A glutamate on one of the target's helices is the most distinctive residue of this site, where the starting nanobody surrounds it with hydrogen bonds from CDR2. The target is a Rha family transcriptional regulator from Oscillospiraceae, or possibly one domain of it. All structures and binding outcomes here come from computation, not from experiment.

Target sequence: MDDIKNYNPAEAETLDSREVAEMVGKQHKHLLRDINGYIENMKQGTEPKVGLSAAELKIEPSEFFIPSTYTDSTGRELPCFLVTKKGCEFIANKLTGEKGTKFTHLISLLFLIH

Starting nanobody: QVQLVETGGGLVQAGGSLRLSCAASGREVNFLILAWFRQAPGTEREFVALILRHDTTAYADSVKGRFVISRDNDKNMAYLQMNSLKSEDTAIYYCGAFNLNNVRSGGLFDSFAYWGQGTQVTVSS

Computed backbone of the complex, before any changes:
């Protein structure tokens, strides 16, 4: 348990959704709504380009978005996600134009830092 | 307009510790990414550590477990606690800062828009 934070290697394994929100220029609450929608779509198989349910494709939402929490300045525990590389790439595919290009460049560099 | 100033460098014996500080002043200095790089004579500048606004961190393998980066967003400060220093840690240490509007083609670290002048760290045996 102790020193788990001290084992953070040169490459990031996940990004806190608050960091992702800043990188894509969204309020955190709006990103959480989007992610919850993505998770729901994965469970129902409503993703237009797949046409199959998540169970039939063996898609696990936790491979993309891991539920977590953080403590705000008042000491309250609030929800967030730890966003994996797959989750960041999923989000990048939902972005258009310069925001998508810049975000994609950022996540590729952050997940490759050694 | 924007200025980064490193302090805390100096001469220290191997096994010792130093704490570097990076003070940001100017407009819009709550940077998305603050980072430390270092450069020894005859080498290319190398990544040491970075920290994002919500304390996500990453370290180079050569410093993992020995160095700890932190930031104070209220004071616009970044810190590098360097422990168990080795002679190979001898270098000029630079603080760099990055925001999204600085993203360029090329590598992430090529997009750092602001750099300090550096502070010398010398580790003697």
């Amino acid at each position: 348990m102790d020193d788990i934070k001290n084992y953070n290697p040169a490459e990031a394994e996940t990004l806190d959704s608050r960091e992702v929100a800043e990188m894509v220029g969204k309020q955190h609450k709006h990103l959480l709504r989007d992610i919850n929608g993505y998770i729901e779509n994965m469970k129902q198989g409503t993703e237009p380009k797949v046409g199959l349910s998540a169970a039939e494709l063996k898609i696990e939402p936790s491979e993309f978005f891991i539920p977590s929490t953080y403590t705000d300045s008042t000491g309250r525990e609030l929800p967030c996600f730890l966003v994996t590389k797959k989750g960041c790439e999923f989000i990048a595919n939902k972005l258009t134009g310069e925001k998508g290009t810049k975000f994609t460049h950022l996540i590729s560099l952050l997940f490759l830092i050694h | 307009q924007v200025q980064l100033v490193e302090t805390g460098g100096g001469l220290v014996q191997a096994g010792g510790s130093l704490r570097l500080s990076c003070a940001a002043s100017g407009r819009e200095v709550n940077f998305l990414i603050l980072a430390w790089f270092r450069q020894a004579p005859g080498t290319e500048r190398e990544f040491v550590a970075l920290i994002l606004r919500h304390d996500t961190t990453a370290y180079a393998d050569s410093v993992k477990g020995r160095f700890v980066i932190s930031r104070d967003n209220d004071k616009n400060m970044a810190y590098l606690q360097m422990n168990s220093l080795k002679s190979e840690d001898t270098a000029i240490y630079y603080c760099g800062a990055f925001n999204l509007n600085n993203v360029r083609s090329g590598g992430l670290f090529d997009s750092f828009a602001y750099w300090g002048q550096g502070t010398q760290v010398t580790v003697s045996s």

Residues are numbered sequentially along each chain, without an antibody scheme, which makes that glutamate target Glu19. Every edit is to the binder, and each mutant is built on, and compared with, the best design so far.

## Mutant 1: T56I

Thr56 in CDR2 rests against target Leu15 and Glu19, hydrogen-bonding to the glutamate through both side chain and backbone. With isoleucine here, predicted affinity is far lower and the edit is dropped. No reliable pose emerges. Isoleucine keeps the branched shape but lacks the hydroxyl, which Glu19 probably needs as a partner.

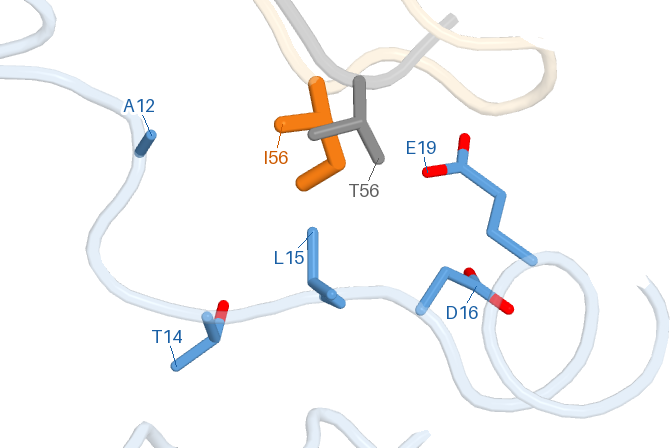
T56I near target Leu15, Asp16 and Glu19, with the old side chain gray, the new one orange and target residues blue. These views use one predicted model apiece and draw its polar contacts as dashes; the text counts only contacts that most of the models share.

## Mutant 2: L100E/L108Y

In CDR3, Leu100 touches target Met23 and Leu106, while Leu108 touches target Ile113. The mutant underperforms in silico and is discarded. The binder shifts, Glu100 only grazes target Lys102, and Tyr108 lies against target Leu109. A charge may suit the nonpolar patch poorly, though either edit could be responsible.

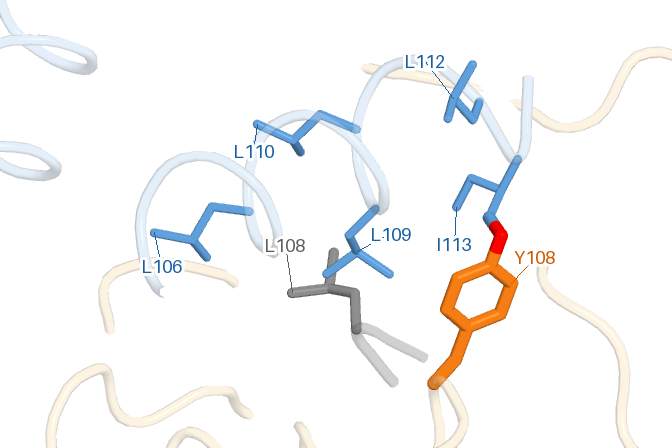
L108Y with target Leu106, Leu109, Leu110 and Ile113.

## Mutant 3: T57R

Thr57 in CDR2 has no lasting contact with the target. Predicted affinity is essentially unchanged, so threonine stays. Arginine finds no steady partner either, suggesting that this position contributes little.

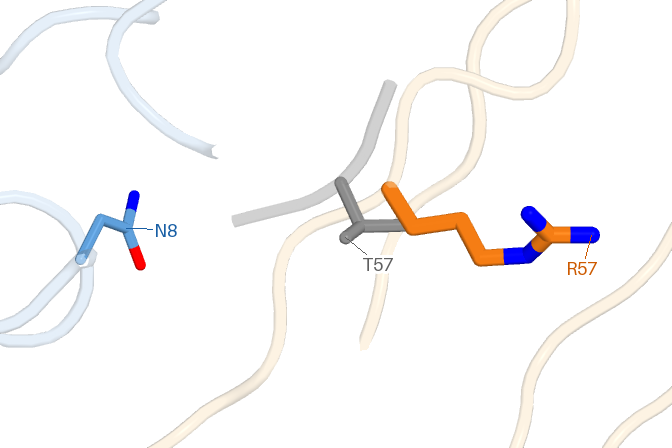
T57R with target Asn8.

## Mutant 4: L32I/R53Q

Leu32 in CDR1 brushes target Glu22 and Met23, and Arg53 in CDR2 forms a salt bridge with that glutamate. The mutant scores level with the best design so far and is not adopted. Ile32 settles against target Met23, while Gln53 touches target Glu22 and makes a backbone hydrogen bond with target Glu19. The salt bridge seems dispensable, or else these contacts offset its loss.

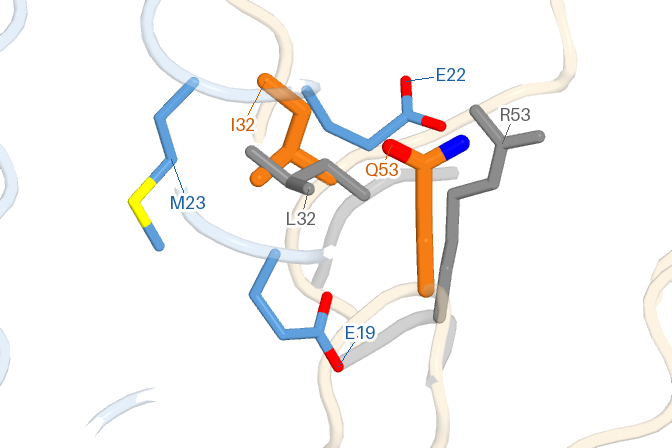
R53Q and L32I with target Glu19, Glu22 and Met23.

## Mutant 5: H54F/A58F

His54 in CDR2 lies against target Arg18 and Glu19, with a backbone hydrogen bond to Glu19 and a hydrogen bond to target Glu22. Ala58 makes no steady contact. Predicted affinity is higher, and both edits are carried forward.

Phe54 keeps the histidine's contacts except the bond to target Glu22, and Arg53 gains a backbone bond with target Glu19. Phe58 reaches target Leu15, Leu110, Phe111 and Ile113. Covering this hydrophobic cluster is a plausible source of the gain, although the edits are not separated here.

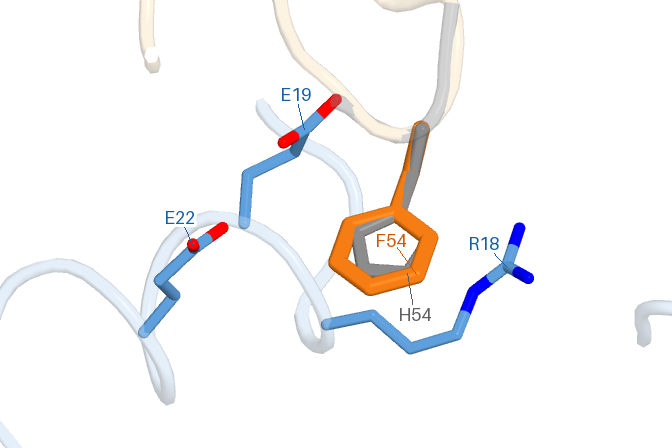
H54F with target Arg18, Glu19 and Glu22.

## Mutant 6: F54N

Phe54 covers target Arg18 and Glu19 and makes a backbone bond with the latter. Asparagine scores far below it and is rejected. The model gives no dependable pose. Since both histidine and phenylalanine are accommodated, a flat ring over these long side chains probably matters more than polarity.

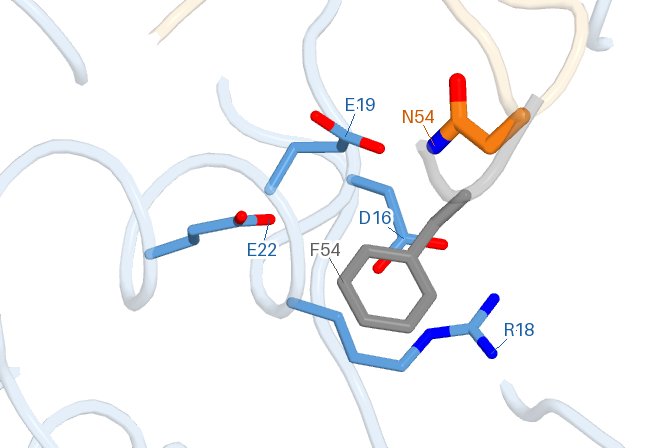
F54N with target Asp16, Arg18, Glu19 and Glu22.

## Mutant 7: L50G

Leu50 in CDR2 meets target Leu110 and Ile113. The glycine mutant has lower predicted affinity, so leucine remains. Gly50 has no steady contact, and probably leaves a gap beside the hydrophobic cluster.

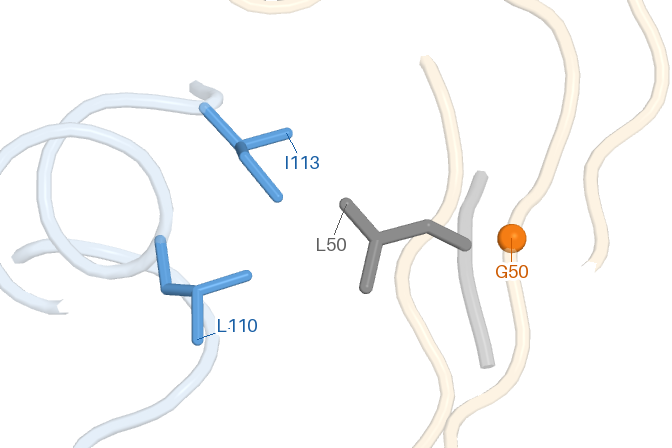
L50G with target Leu110 and Ile113.

## Mutant 8: L100I

At this stage Leu100 touches target Met23. Its isomer outperforms it in silico, giving a new best design so far. Ile100 contacts target Glu22, Met23 and Leu106 and makes a backbone hydrogen bond with target Lys102, while Val103 gains contact with target Leu106. Branching nearer the backbone may seat CDR3 more snugly while preserving its nonpolar character.

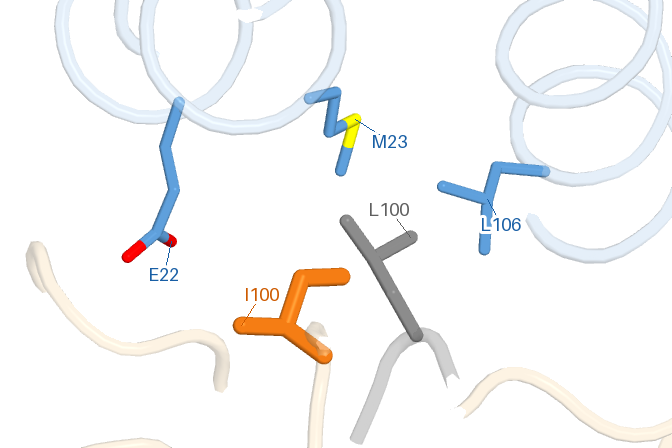
L100I with target Glu22, Met23 and Leu106, the old binder laid onto the new pose.

## Mutant 9: F58G/S105G

Phe58 sits among target Leu15, Leu110, Phe111 and Ile113, and Ser105 in CDR3 skims target His105. The pair scores below the best design so far and is set aside. Gly58 holds no contact, the pose moves, and Thr56 loses its packing on target Glu19 and a bond to the target Asp16 backbone. Gly105 still skims the histidine, so the missing ring is the likelier cause.

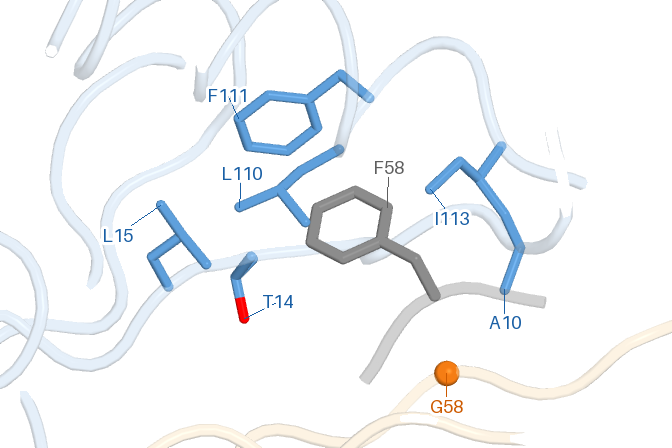
F58G with target Leu15, Leu110, Phe111 and Ile113.

## Mutant 10: F54D/F58N

These edits replace the ring over target Arg18 and Glu19 and the ring in the hydrophobic cluster. Predicted affinity is much lower, and neither is kept. No pose is trustworthy. Asp54 would bring negative charge near target Glu19 and Glu22, while Asn58 would put an amide against nonpolar side chains, and either could contribute.

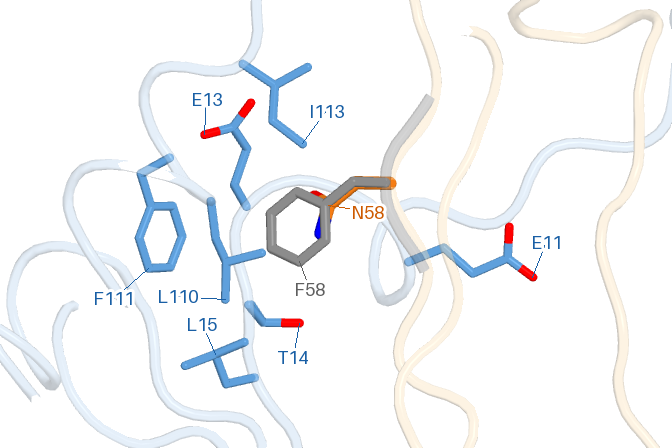
F58N with target Leu15, Leu110, Phe111 and Ile113, the mutant laid onto the earlier design's pose.

## Mutant 11: F54E/F58D

Phe54, on target Arg18 and Glu19, and Phe58, in the cluster around target Leu110, both become acidic. This mutant underperforms by a wide margin in silico and is dropped. Again the complex cannot be modelled with confidence. Charge repulsion at 54 and the cost of burying a carboxylate at 58 are both reasonable explanations.

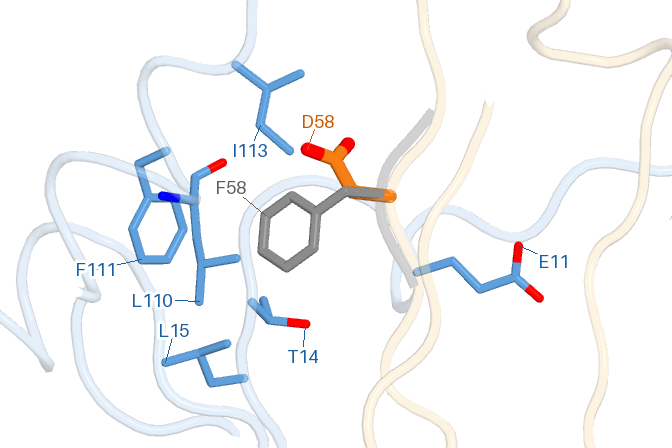
F58D with target Leu15, Leu110, Phe111 and Ile113, the mutant laid onto the earlier design's pose.

## Mutant 12: L50W/F54Y

Leu50 now touches target Leu110, and Phe54 still covers target Arg18 and Glu19. The larger residues give lower predicted affinity and are not retained. Trp50 reaches target Leu109 as well as Leu110, and Tyr54 keeps the phenylalanine's contacts. The contacts do not explain the decline, though crowding by tryptophan is possible.

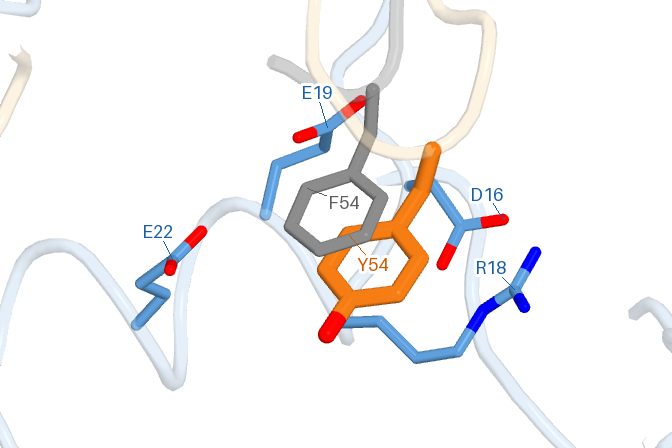
F54Y with target Asp16, Arg18, Glu19 and Glu22.

## Mutant 13: L50G

This edit returns, now alongside Ile100, removing the leucine that rests on target Leu110. It scores far below the best design so far, and leucine stays. Gly50 has no steady partner, Phe58 loses target Phe111, and Thr56 loses its packing on target Glu19 and its bond to target Asp16. Leu32 gains target Met23 and Val103 gains target His105, evidently without compensating. Leu50 may therefore help position its CDR2 neighbours.

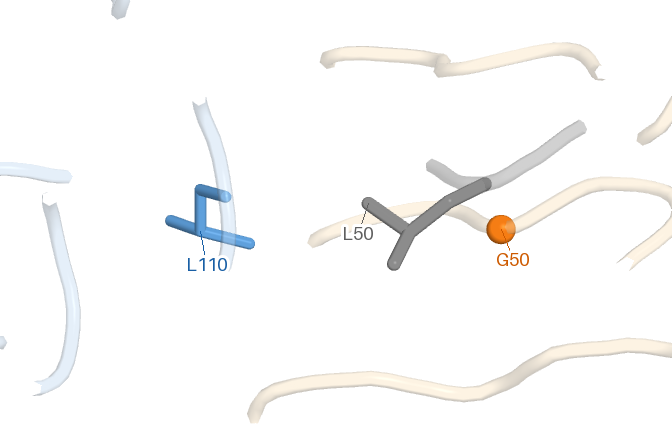
L50G with target Leu110.

## Mutant 14: F58Y

A hydroxyl is added to the ring that contacts target Leu15, Leu110, Phe111 and Ile113. Predicted affinity is lower, so Phe58 is retained. Tyr58 keeps only target Leu110 and Ile113. Although Val103 gains target Lys102, Thr56 again loses its packing on target Glu19 and its bond to target Asp16. The cluster appears to prefer a wholly nonpolar ring.

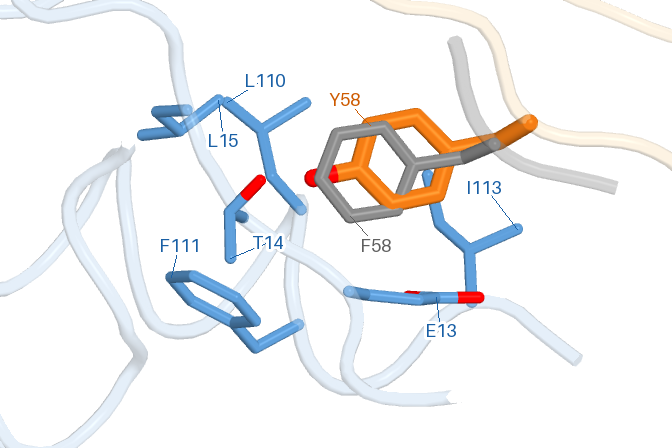
F58Y with target Leu15, Leu110, Phe111 and Ile113.

## Mutant 15: Y59N/G106S

Tyr59 in CDR2 has no steady target contact, and Gly106 in CDR3 lightly touches target His105 and Leu109. In silico the mutant underperforms, and it goes no further. Asn59 grazes target Glu13, Ser106 has no lasting contact, and Leu108 picks up target Leu109. These small changes offer no clear explanation.

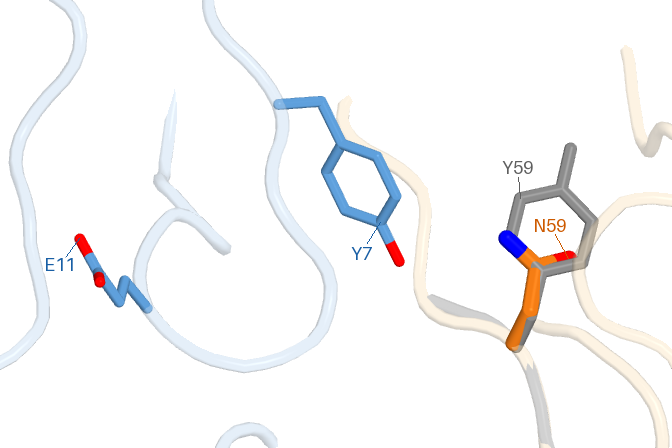
Y59N with target Tyr7 and Glu11.

## Mutant 16: L52F/S111Q

Leu52 in CDR2 touches target Glu19 and Leu110, while Ser111 in CDR3 just reaches target Leu109. The mutant scores above the best design so far and replaces it.

Phe52 spans target Leu15, Glu19, Met23 and Leu110, and Gln111 rests on target Leu109. Phe54 gains target Glu22, Val103 gains target Lys102, and Gly106 forms a backbone bond with target His105, while Arg53 loses its bond to target Glu19. Both larger side chains may fill spare room, but their contributions cannot be told apart.

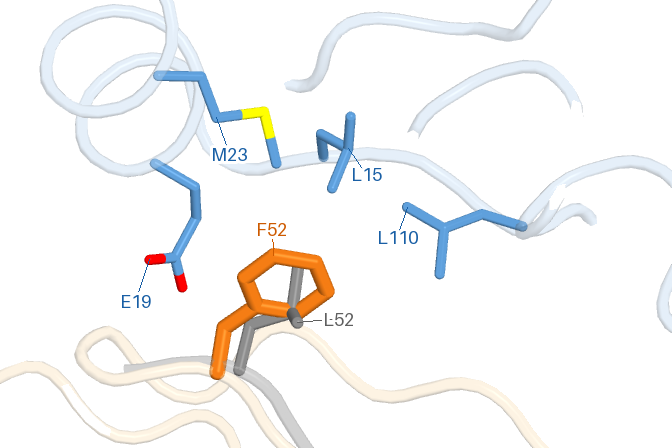
L52F with target Leu15, Glu19, Met23 and Leu110.

## Mutant 17: T56L/F98L

Thr56 touches target Leu15 and hydrogen-bonds to target Glu19 and the Asp16 backbone. Phe98 in CDR3 lies on target Leu106. Predicted affinity is far lower, and both edits are abandoned.

Leu56 touches target Thr14 and Leu15 without the hydrogen bonds, and Leu98 has no steady contact. Phe54 loses target Glu22, Phe58 loses target Phe111, and Asp55 loses a backbone bond with target Glu19. As with T56I, the absent hydroxyl is a likely cause, though F98L may add to it.

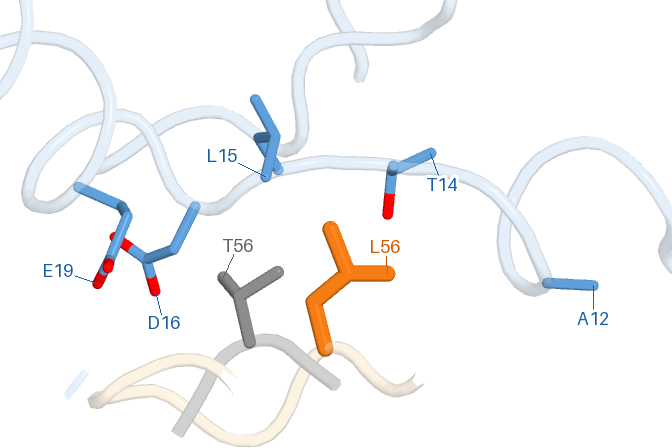
T56L with target Thr14, Leu15, Asp16 and Glu19.

## Mutant 18: S105Y/G106R

Ser105 skims target His105, with which Gly106 makes a backbone bond. The mutant performs about equally in silico, leaving the best design so far in place. Tyr105 hydrogen-bonds to target Glu98 and touches target Thr101, Lys102 and His105, while Arg106 preserves the backbone bond. Added contacts at this edge do not necessarily improve the prediction.

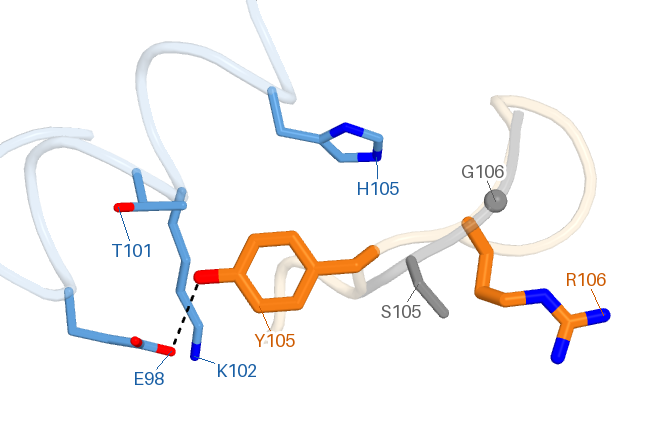
S105Y and G106R with target Glu98, Thr101, Lys102 and His105.

## Mutant 19: F52Y/L108V

Phe52 contacts target Leu15, Glu19, Met23 and Leu110, and Leu108 contacts target Ile113. This pair scores far below the best design so far and is rejected.

Tyr52 keeps the same partners, but the pose shifts and Val108 moves to target Tyr7 and Leu109. Phe58 gains target Ala12, while Phe47 loses target Ile113, Leu50 loses target Leu110, and Thr56 loses target Leu15. A buried hydroxyl at 52 or the shorter side chain at 108 could unseat the binder.

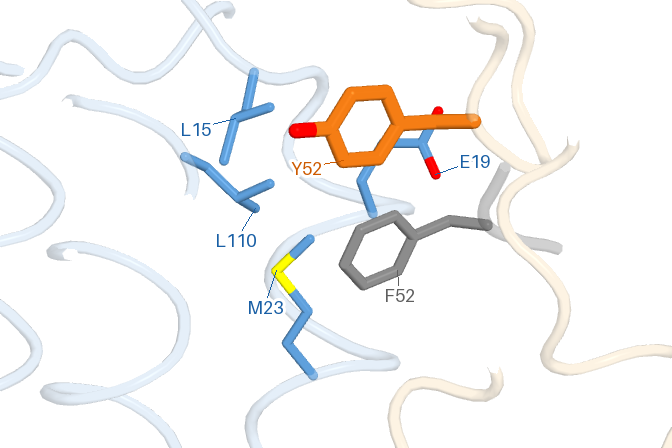
F52Y with target Leu15, Glu19, Met23 and Leu110.

## The final design and what the target favors

The overall best is mutant 16, which carries L52F/H54F/A58F/L100I/S111Q. Its predicted affinity is far higher than that of the starting nanobody, and its interface is modelled with confidence.

Final sequence: QVQLVETGGGLVQAGGSLRLSCAASGREVNFLILAWFRQAPGTEREFVALIFRFDTTFYADSVKGRFVISRDNDKNMAYLQMNSLKSEDTAIYYCGAFNINNVRSGGLFDQFAYWGQGTQVTVSS

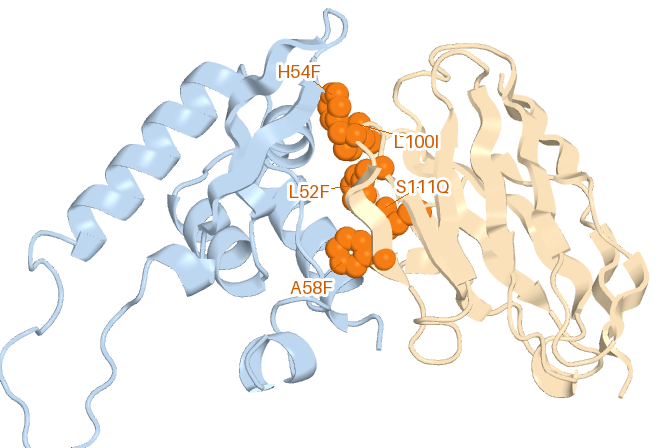
The whole final complex, with the target pale blue, the binder pale orange and side chains that differ from the start as orange spheres.

The predictions favor a polar anchor surrounded by nonpolar packing. Binder Thr56 supplies a small hydroxyl-bearing side chain beside target Glu19 and Asp16, supported by backbone bonds from Phe54 and Asp55 to the glutamate. Position 54 favors a flat ring over target Arg18 and Glu19. Phe52, Phe58 and Leu50 cover the hydrophobic surface formed by target Leu15, Met23, Leu110, Phe111 and Ile113.

In CDR3, the preferred design has nonpolar Ile100 on target Met23, Phe98 and Val103 on target Leu106, and Leu108 joining framework Phe47 on target Ile113. At the rim, Gln111 meets target Leu109, and framework Asp61 and Lys64 pair with target His114 and Glu13. Positions 32, 53, 57 and 105 appear more tolerant.

The predictions argue against isoleucine or leucine at 56, asparagine at 54, glycine at 50 and tyrosine at 58. On the weaker evidence of combined edits, they also disfavor acids at 54, 58 or 100, glycine or asparagine at 58, tryptophan at 50, tyrosine at 52, and replacement of Leu108.